# Side-chain requirements of a nanobody interface with a four-helix bundle

The starting design is a 121-residue nanobody that sits against a four-helix bundle protein from a Synergistaceae bacterium.

Target sequence: MQKTTFYFQNLEIYKLGKRIVVETYKLTDNFPPKEKFCLINQMNRAAVSVPSNIAEGVARNTGKDKVHFLNIAFASLMELFSQTEVSKDLGYISEDQLNEFTSKVKTCAIKICNYVQFAARGSDQRSRGNCE

Starting nanobody: QVQLVESGGGLVQAGDSLRLSCAASGLTFPADIMGWFRQAPGREREFVASIDRDGTPYYGTDSVKGRFAISRDNAKNTMYLQMNSLKPEDTAVYYCAALVVISFLKDKFYWGQGTQVTVSS

Predicted complex (target, then binder):
């Protein structure tokens, strides 16, 4: 657990967020060039936002700031999920690729949601996570 | 009826260790998250640590990182917090809590009664 400079590097939600970034780039590398400034760019940006906002959220000292940044990470996962479904509908990825990728996205989203809800409820936080 | 019962608190000196336990009863399935909060006099209750059903731990502030370790035994519906290298600023009432997800938009949140941890310098 102590092989890193910052605590968030050891967290499973952060590690999973990074894996989602890598997998997103692997998927979008095979998309048509016409999508470079559209779906490719949007999906890669949504994916990169996930671990960035997890790191920011878990580094904060207040529960309100934690919830804020973790909600942004959750929203980015939902955006990525939607874009991945569209990619399958456009024929850029297979049904198997969709299912495998979204399983990782769902797992990360559920873990973030559970953490946000638990922390918010226990710390008398005013803001609620975006787990709907 | 769900009940959470903490144990293991007490008075110790700086540098000592304590192990808190939280036994849950009345649950048909293991809680989705179990965890610990603490509240010192005159301060807001703060998140200490939590652990998912699959054993993934999460920790609050930098001040607890590397010193505290959370674990759970789903078969016994019991959660543990190992607290090492205790400091006077760890003095607080420690509350066990559990989150049970019932459905997509419905959950239940349960509190224990709390156990006092006092760390003298």
């Amino acid at each position: 657990m102590q092989k890193t400079t910052f605590y968030f590097q050891n967290l499973e939600i952060y590690k999973l967020g990074k894996r989602i970034v890598v997998e997103t780039y692997k998927l979008t590398d095979n998309f048509p060039p016409k999508e470079k400034f559209c779906l490719i760019n949007q999906m890669n940006r949504a994916a990169v936002s996930v671990p960035s906002n997890i790191a920011e959220g878990v580094a904060r000292n207040t529960g309100k700031d934690k919830v804020h940044f973790l909600n942004i990470a959750f929203a980015s996962l939902m955006e990525l999920f939607s874009q991945t479904e569209v990619s399958k509908d456009l024929g850029y990825i297979s049904e198997d690729q969709l299912n495998e990728f979204t399983s990782k996205v769902k797992t990360c989203a559920i873990k973030i949601c559970n953490y946000v809800q638990f922390a918010a409820r226990g710390s008398d936080q005013r803001s609620r996570g975006n787990c709907e | 009826q769900v009940q959470l019962v903490e144990s293991g608190g007490g008075l110790v000196q700086a540098g000592d260790s304590l192990r808190l336990s939280c036994a849950a009863s009345g649950l048909t399935f293991p809680a989705d998250i179990m965890g610990w909060f603490r509240q010192a006099p005159g301060r807001e209750r703060e998140f200490v640590a939590s652990i998912d059903r699959d054993g993934t731990p999460y920790y609050g502030t930098d001040s607890v990182k590397g010193r505290f370790a959370i674990s759970r035994d789903n078969a016994k519906n019991t959660m543990y917090l190992q607290m090492n290298s205790l400091k006077p600023e760890d003095t607080a009432v420690y509350y066990c809590a559990a989150l049970v997800v019932i459905s997509f938009l419905k959950d239940k949140f349960y509190w224990g009664q709390g156990t006092q941890v006092t760390v003298s310098s």

Residues are numbered sequentially along each chain, without an antibody numbering scheme. All structures are computed, and the binding effects estimated from them have not been tested experimentally.

The nanobody's Ile33, Phe37, Phe47, Ser50, Ala97, Leu99 and Phe109 surround the target's helical Phe118. Binder Asp52 and Asp54 form salt bridges with target Lys111, as binder Asp107 does with target Arg121. Each mutant is compared with the reference, the best design so far, and every substitution is in the binder.

## 1. Positions 98, 104 and 105

The first mutant changes alanine 98 to leucine, phenylalanine 104 to lysine and leucine 105 to glutamine, all in CDR3. Ala98 grazes target Phe118, Phe104 has no lasting contact, and Leu105 rests on target Glu132. The predicted effect is roughly neutral, so the reference stays. Leu98 still only grazes Phe118 and neither of the others engages the target, suggesting that these positions are peripheral.

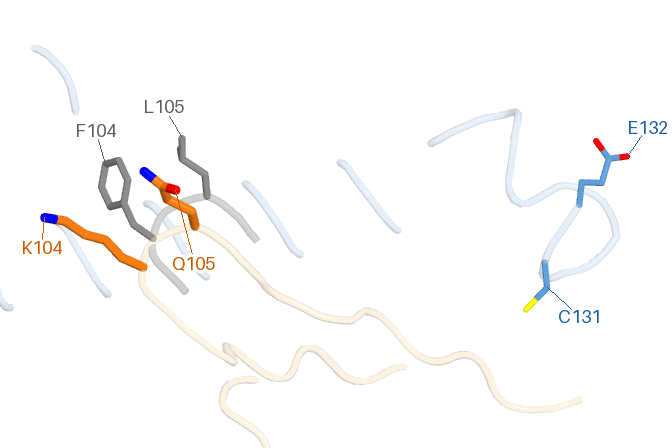
Phenylalanine 104 to lysine and leucine 105 to glutamine near target Cys131 and Glu132, with old side chains gray, new ones orange and target residues blue. Dashes in these pictures mark polar contacts in a single prediction; the description keeps to bonds found in a majority of the models.

## 2. Position 99

Changing leucine 99 to isoleucine alters a CDR3 residue that lies against target Phe118. This mutant is expected to be a weaker binder and is set aside. It has no reliable modeled placement; branching nearer the backbone may fit poorly in this setting.

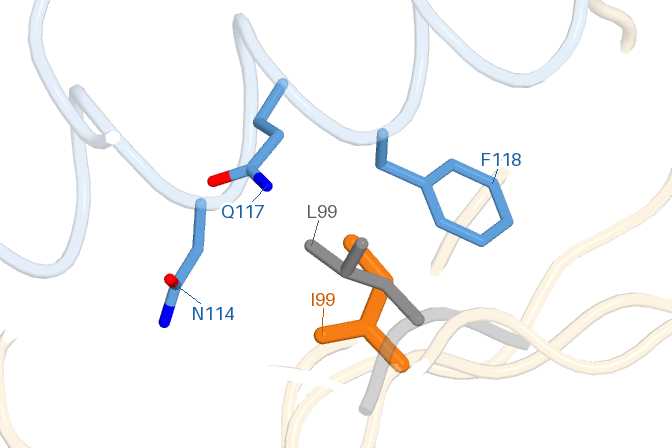
Leucine 99 to isoleucine beside target Asn114, Gln117 and Phe118.

## 3. Position 58

In CDR2, the substitution of tyrosine 58 to valine replaces a ring touching target Leu11, Ile13 and Tyr115. The predicted effect is strongly positive, and the mutant becomes the reference. The nanobody shifts, bringing Val58 against target Lys111. Binder Asp52 and Asp54 lose their salt bridges, but Asp52 now hydrogen-bonds to target Asn114, while binder Phe47 and Thr56 reach target Ala119 and Ile110, respectively. The smaller side chain probably lets the nanobody settle better against the helix.

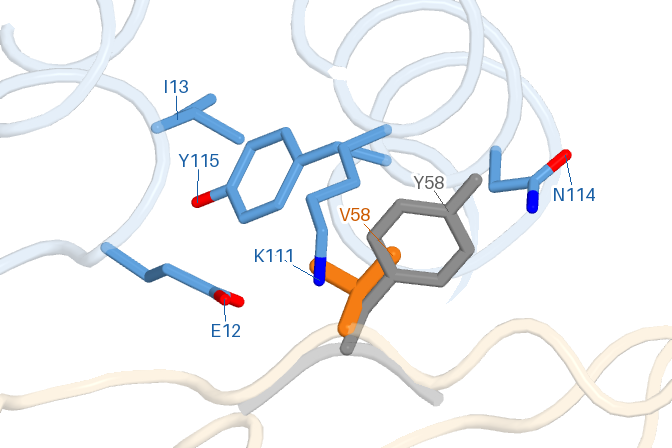
Tyrosine 58 to valine near target Ile13, Lys111 and Tyr115, with the old binder overlaid on the new pose.

## 4. Positions 33, 58 and 99

This mutant combines isoleucine 33 to glutamate in CDR1, valine 58 to tyrosine and leucine 99 to isoleucine. Ile33 touches target Asn114 and Phe118, Val58 touches Lys111, and Leu99 now touches Gln117. A much weaker binder is expected, and the reference stands. No dependable pose emerges. Restoring the tyrosine and placing a charge beside Phe118 could both contribute.

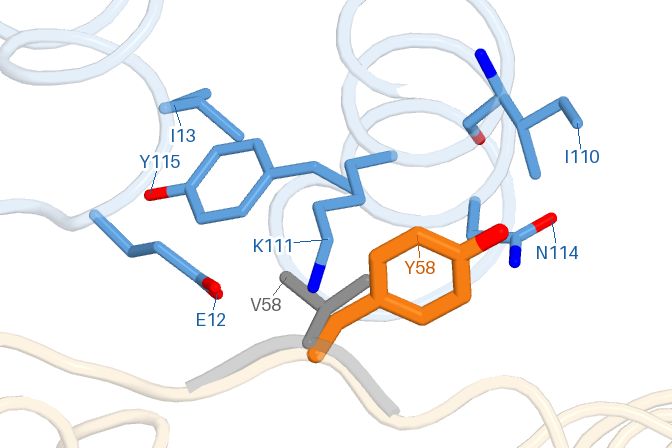
Valine 58 to tyrosine near target Ile13, Lys111 and Tyr115, with the mutant overlaid on the earlier pose.

## 5. Position 57

The substitution of proline 57 to glutamate affects a CDR2 residue whose backbone hydrogen-bonds to target Lys111. The predicted effect is strongly negative, leaving the reference unchanged. In a shifted pose, Glu57 bonds to the backbone of target Glu12 and Ile13. Binder Asp52 regains Lys111 but loses Asn114, and binder Phe37 and Phe47 leave target Ala119. Proline's rigidity may hold the loop in the better arrangement.

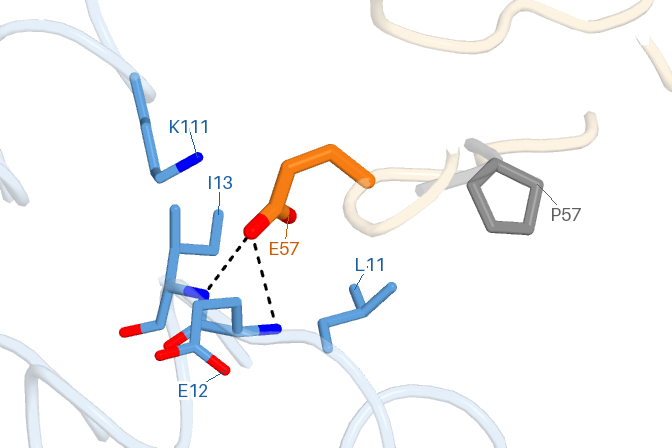
Proline 57 to glutamate near target Glu12, Ile13 and Lys111, with the old binder overlaid on the new pose.

## 6. Positions 50, 58 and 59

Three CDR2 substitutions come together: serine 50 to lysine, valine 58 to leucine and tyrosine 59 to phenylalanine. Ser50 meets target Phe118, Val58 meets Lys111, and the Tyr59 backbone bonds to Glu12. The mutant is expected to be a far weaker binder and is dropped. Its placement is uncertain, though a long, charged lysine could plausibly crowd Phe118.

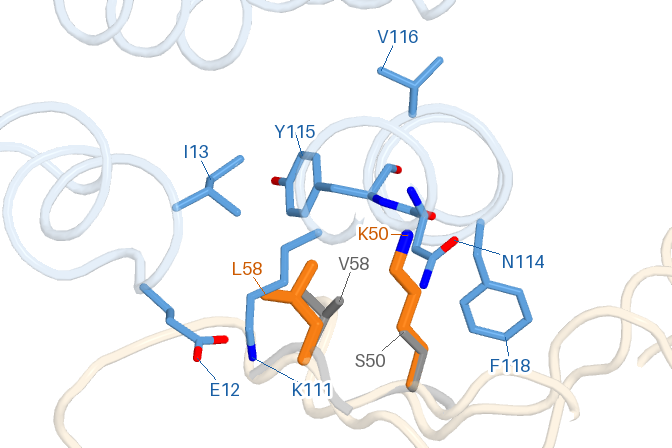
Serine 50 to lysine and valine 58 to leucine near target Lys111, Tyr115 and Phe118, overlaid on the earlier pose.

## 7. Positions 54, 99 and 108

Here the substitutions are aspartate 54 to serine, leucine 99 to isoleucine and lysine 108 to aspartate. Asp54 has no persistent contact, Leu99 touches target Gln117, and Lys108 touches target Glu132. The predicted effect is positive, and all three enter the reference. Ser54 stays free, Ile99 contacts both Gln117 and Phe118, and Asp108 brushes target Arg121. Binder Ile33 also gains Gln117, and Val58 gains target Tyr115. Fuller packing may explain the gain, but no substitution can be credited alone. Isoleucine's earlier failure suggests that its value depends on context.

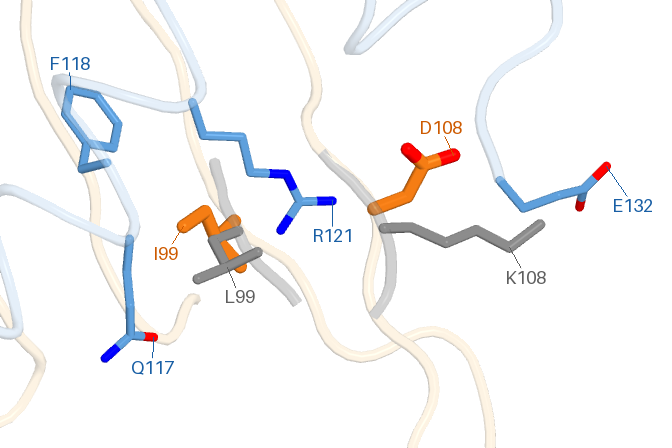
Leucine 99 to isoleucine and lysine 108 to aspartate near target Gln117, Phe118, Arg121 and Glu132.

## 8. Positions 50, 99 and 109

The substitutions serine 50 to threonine, isoleucine 99 to methionine and phenylalanine 109 to glutamine all affect residues touching target Phe118. Ile99 also meets target Gln117, and Phe109 covers Arg121 and Gly122. With a strongly negative predicted effect, the mutant is not kept. No pose is well defined; losing the aromatic cover is one possible cause.

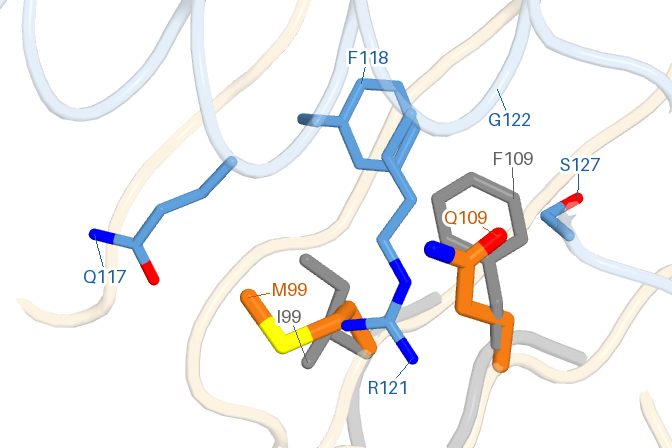
Phenylalanine 109 to glutamine and isoleucine 99 to methionine near target Phe118 and Arg121, overlaid on the earlier pose.

## 9. Position 52

Changing aspartate 52 to tyrosine replaces the CDR2 side chain that touches and hydrogen-bonds to target Asn114. A far weaker binder is expected, so Asp52 stays. The mutant cannot be placed reliably, perhaps because a bulky ring cannot reproduce that short polar contact.

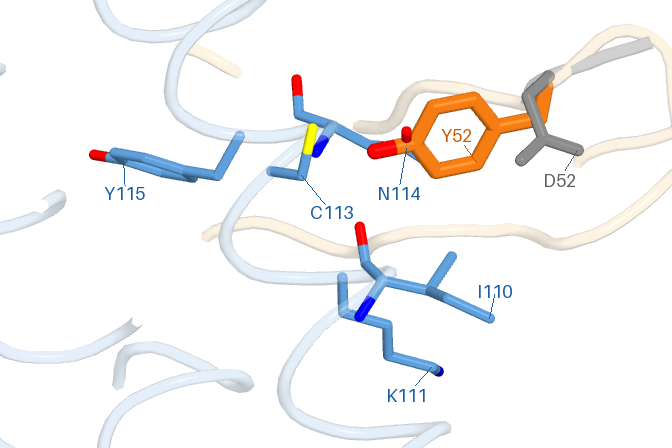
Aspartate 52 to tyrosine near target Lys111 and Asn114, overlaid on the earlier pose.

## 10. Position 59

The substitution of tyrosine 59 to valine alters a residue that rests on target Glu12 and bonds to it through the backbone. The predicted effect is strongly negative, and the reference holds. Val59 keeps both contacts, and binder Asp107 gains a salt bridge to target Arg128. However, binder Gly60 loses its backbone bond to Glu12, and binder Asp62 releases target Asn10 and Lys15. The tyrosine may brace this neighboring framework stretch.

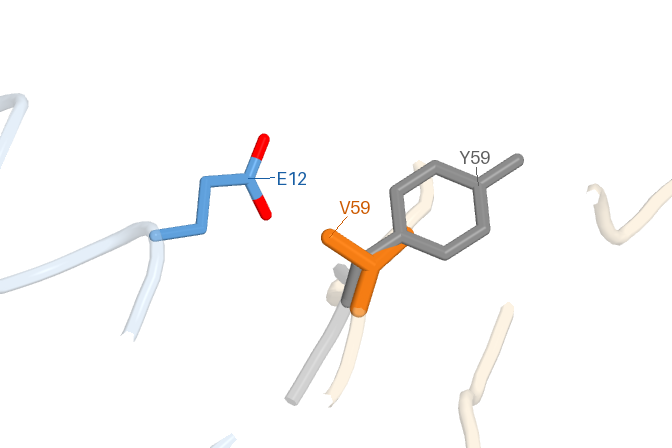
Tyrosine 59 to valine beside target Glu12.

## 11. Positions 33, 98 and 107

This mutant carries isoleucine 33 to serine, alanine 98 to tryptophan and aspartate 107 to glutamate. Ile33 contacts target Asn114, Gln117 and Phe118, Ala98 skims Phe118, and Asp107 pairs with Arg121. It is expected to be a much weaker binder and is discarded. Without a trustworthy pose, lost packing, added bulk and a displaced charge all remain possible causes.

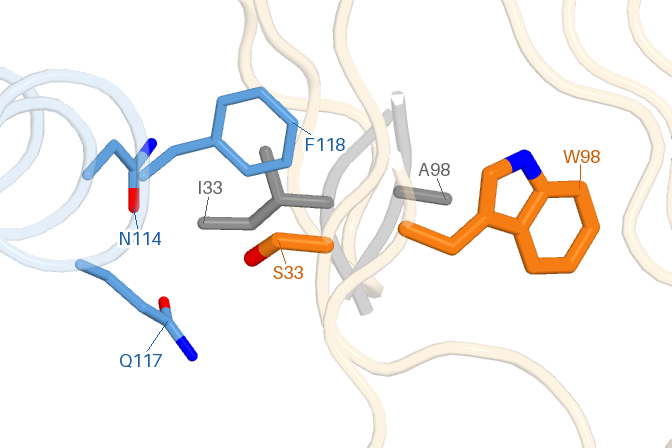
Isoleucine 33 to serine and alanine 98 to tryptophan near target Asn114, Gln117 and Phe118.

## 12. Positions 52, 59 and 107

The substitutions aspartate 52 to glutamate, tyrosine 59 to lysine and aspartate 107 to phenylalanine alter the partners of target Asn114, Glu12 and Arg121, respectively. The predicted effect is strongly negative, and none is retained. The nanobody binds in a different modeled pose. Glu52 bonds to target Tyr115 and the Glu12 backbone, Lys59 only brushes target Tyr7 and Lys66, and Phe107 lies against target Cys113, Gln117, Arg121 and Gly129 through Cys131. These contacts apparently fail to replace the original polar anchors.

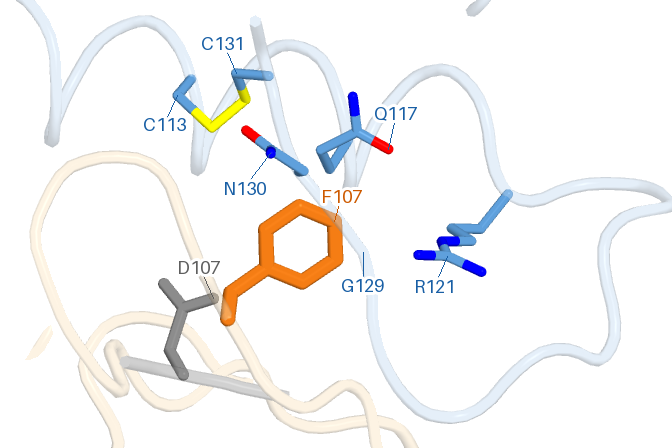
Aspartate 107 to phenylalanine near target Gln117, Arg121 and Cys131, with the old binder overlaid on the new pose.

## 13. Positions 52, 59 and 107

The same partners of target Asn114, Glu12 and Arg121 now change from aspartate 52 to tyrosine, tyrosine 59 to histidine and aspartate 107 to arginine. Again a far weaker binder is expected, and the reference remains. The pose is unresolved. Tyr52 was already unfavorable alone, and Arg107 could repel target Arg121.

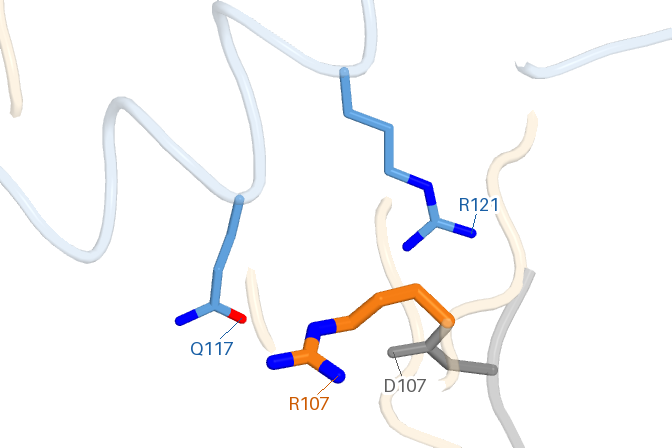
Aspartate 107 to arginine near target Gln117 and Arg121, overlaid on the earlier pose.

## 14. Position 59

Changing tyrosine 59 to asparagine puts a small amide in place of the ring beside target Glu12. The mutant is rejected, its predicted effect being strongly negative. The pose shifts, leaving Asn59 only faintly touching target Lys66. Binder Asp62 loses packing against target Lys15, and binder Lys65 loses its salt bridge to Glu12, again consistent with tyrosine supporting its neighbors.

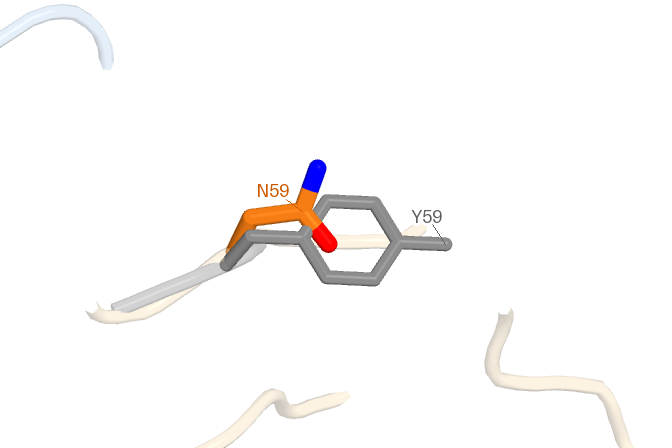
Tyrosine 59 to asparagine, with the old binder overlaid on the new pose and no target residue close enough to draw.

## 15. Position 58

The substitution of valine 58 to alanine trims a side chain lying against target Lys111 and Tyr115. This is expected to be a much weaker binder, so valine stays. No convincing pose is found. Alanine probably underfills a site for which tyrosine is too large.

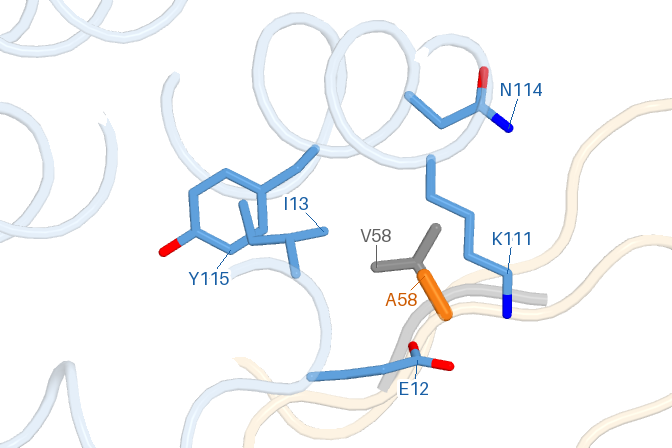
Valine 58 to alanine near target Lys111 and Tyr115, overlaid on the earlier pose.

## 16. Position 59

Changing tyrosine 59 to threonine places a short hydroxyl side chain at the contact with target Glu12. The predicted effect is strongly negative, and the reference is kept. Thr59 retains the backbone bond and adds another hydrogen bond to Glu12, while binder Asp107 pairs with target Arg128. Yet binder Gly60, Thr61 and Asp62 lose contacts with target Glu12, Asn10 and Lys15, respectively, which probably outweighs those gains.

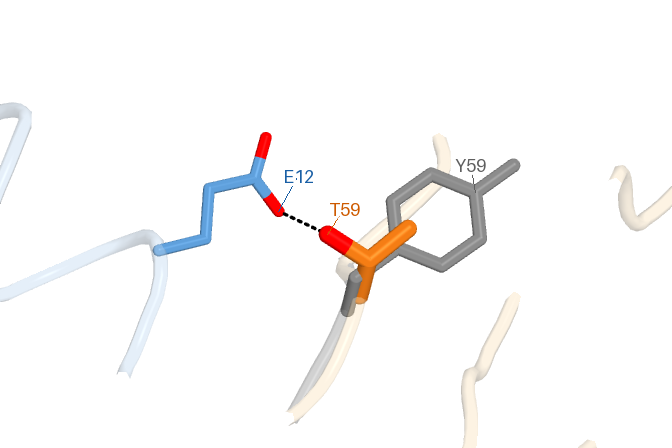
Tyrosine 59 to threonine beside target Glu12.

## The resulting design and the target's preferences

Mutant 7 is the best overall, carrying Ser54, Val58, Ile99 and Asp108. It is expected to be a far stronger binder than the starting design, although its modeled interface is only moderately certain.

Final nanobody: QVQLVESGGGLVQAGDSLRLSCAASGLTFPADIMGWFRQAPGREREFVASIDRSGTPVYGTDSVKGRFAISRDNAKNTMYLQMNSLKPEDTAVYYCAAIVVISFLKDDFYWGQGTQVTVSS

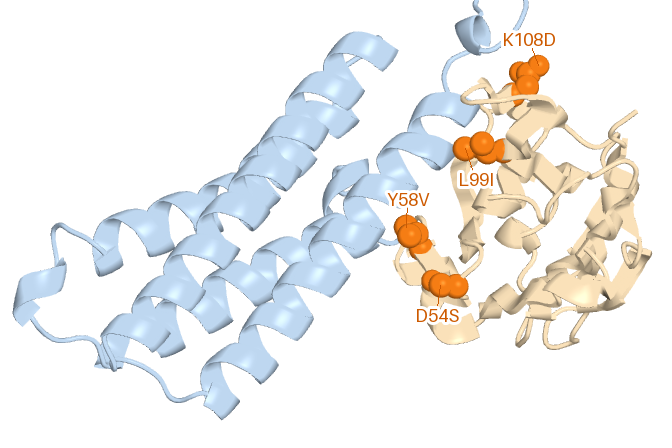
The final complex, with the target pale blue, the binder pale orange and side chains that differ from the start as orange spheres.

The predictions favor a largely hydrophobic cradle for target Phe118, formed by binder Ile33, Phe37, Phe47, Ile99 and Phe109 with the small Ser50 and Ala97. In CDR2, single substitutions support a rigid proline at 57, a compact valine at 58, aspartate at 52 for target Asn114, and tyrosine at 59. That tyrosine appears to keep binder residues 60 to 65 against target Asn10, Glu12 and Lys15. An aspartate at 107 suits target Arg121, though it was never changed alone.

The predictions disfavor tyrosine at 52 or 58, alanine at 58, and small side chains at 59. Combinations that put charge or new polar groups in the cradle also fare poorly. An added hydrogen bond or salt bridge is not enough here when the surrounding contacts loosen.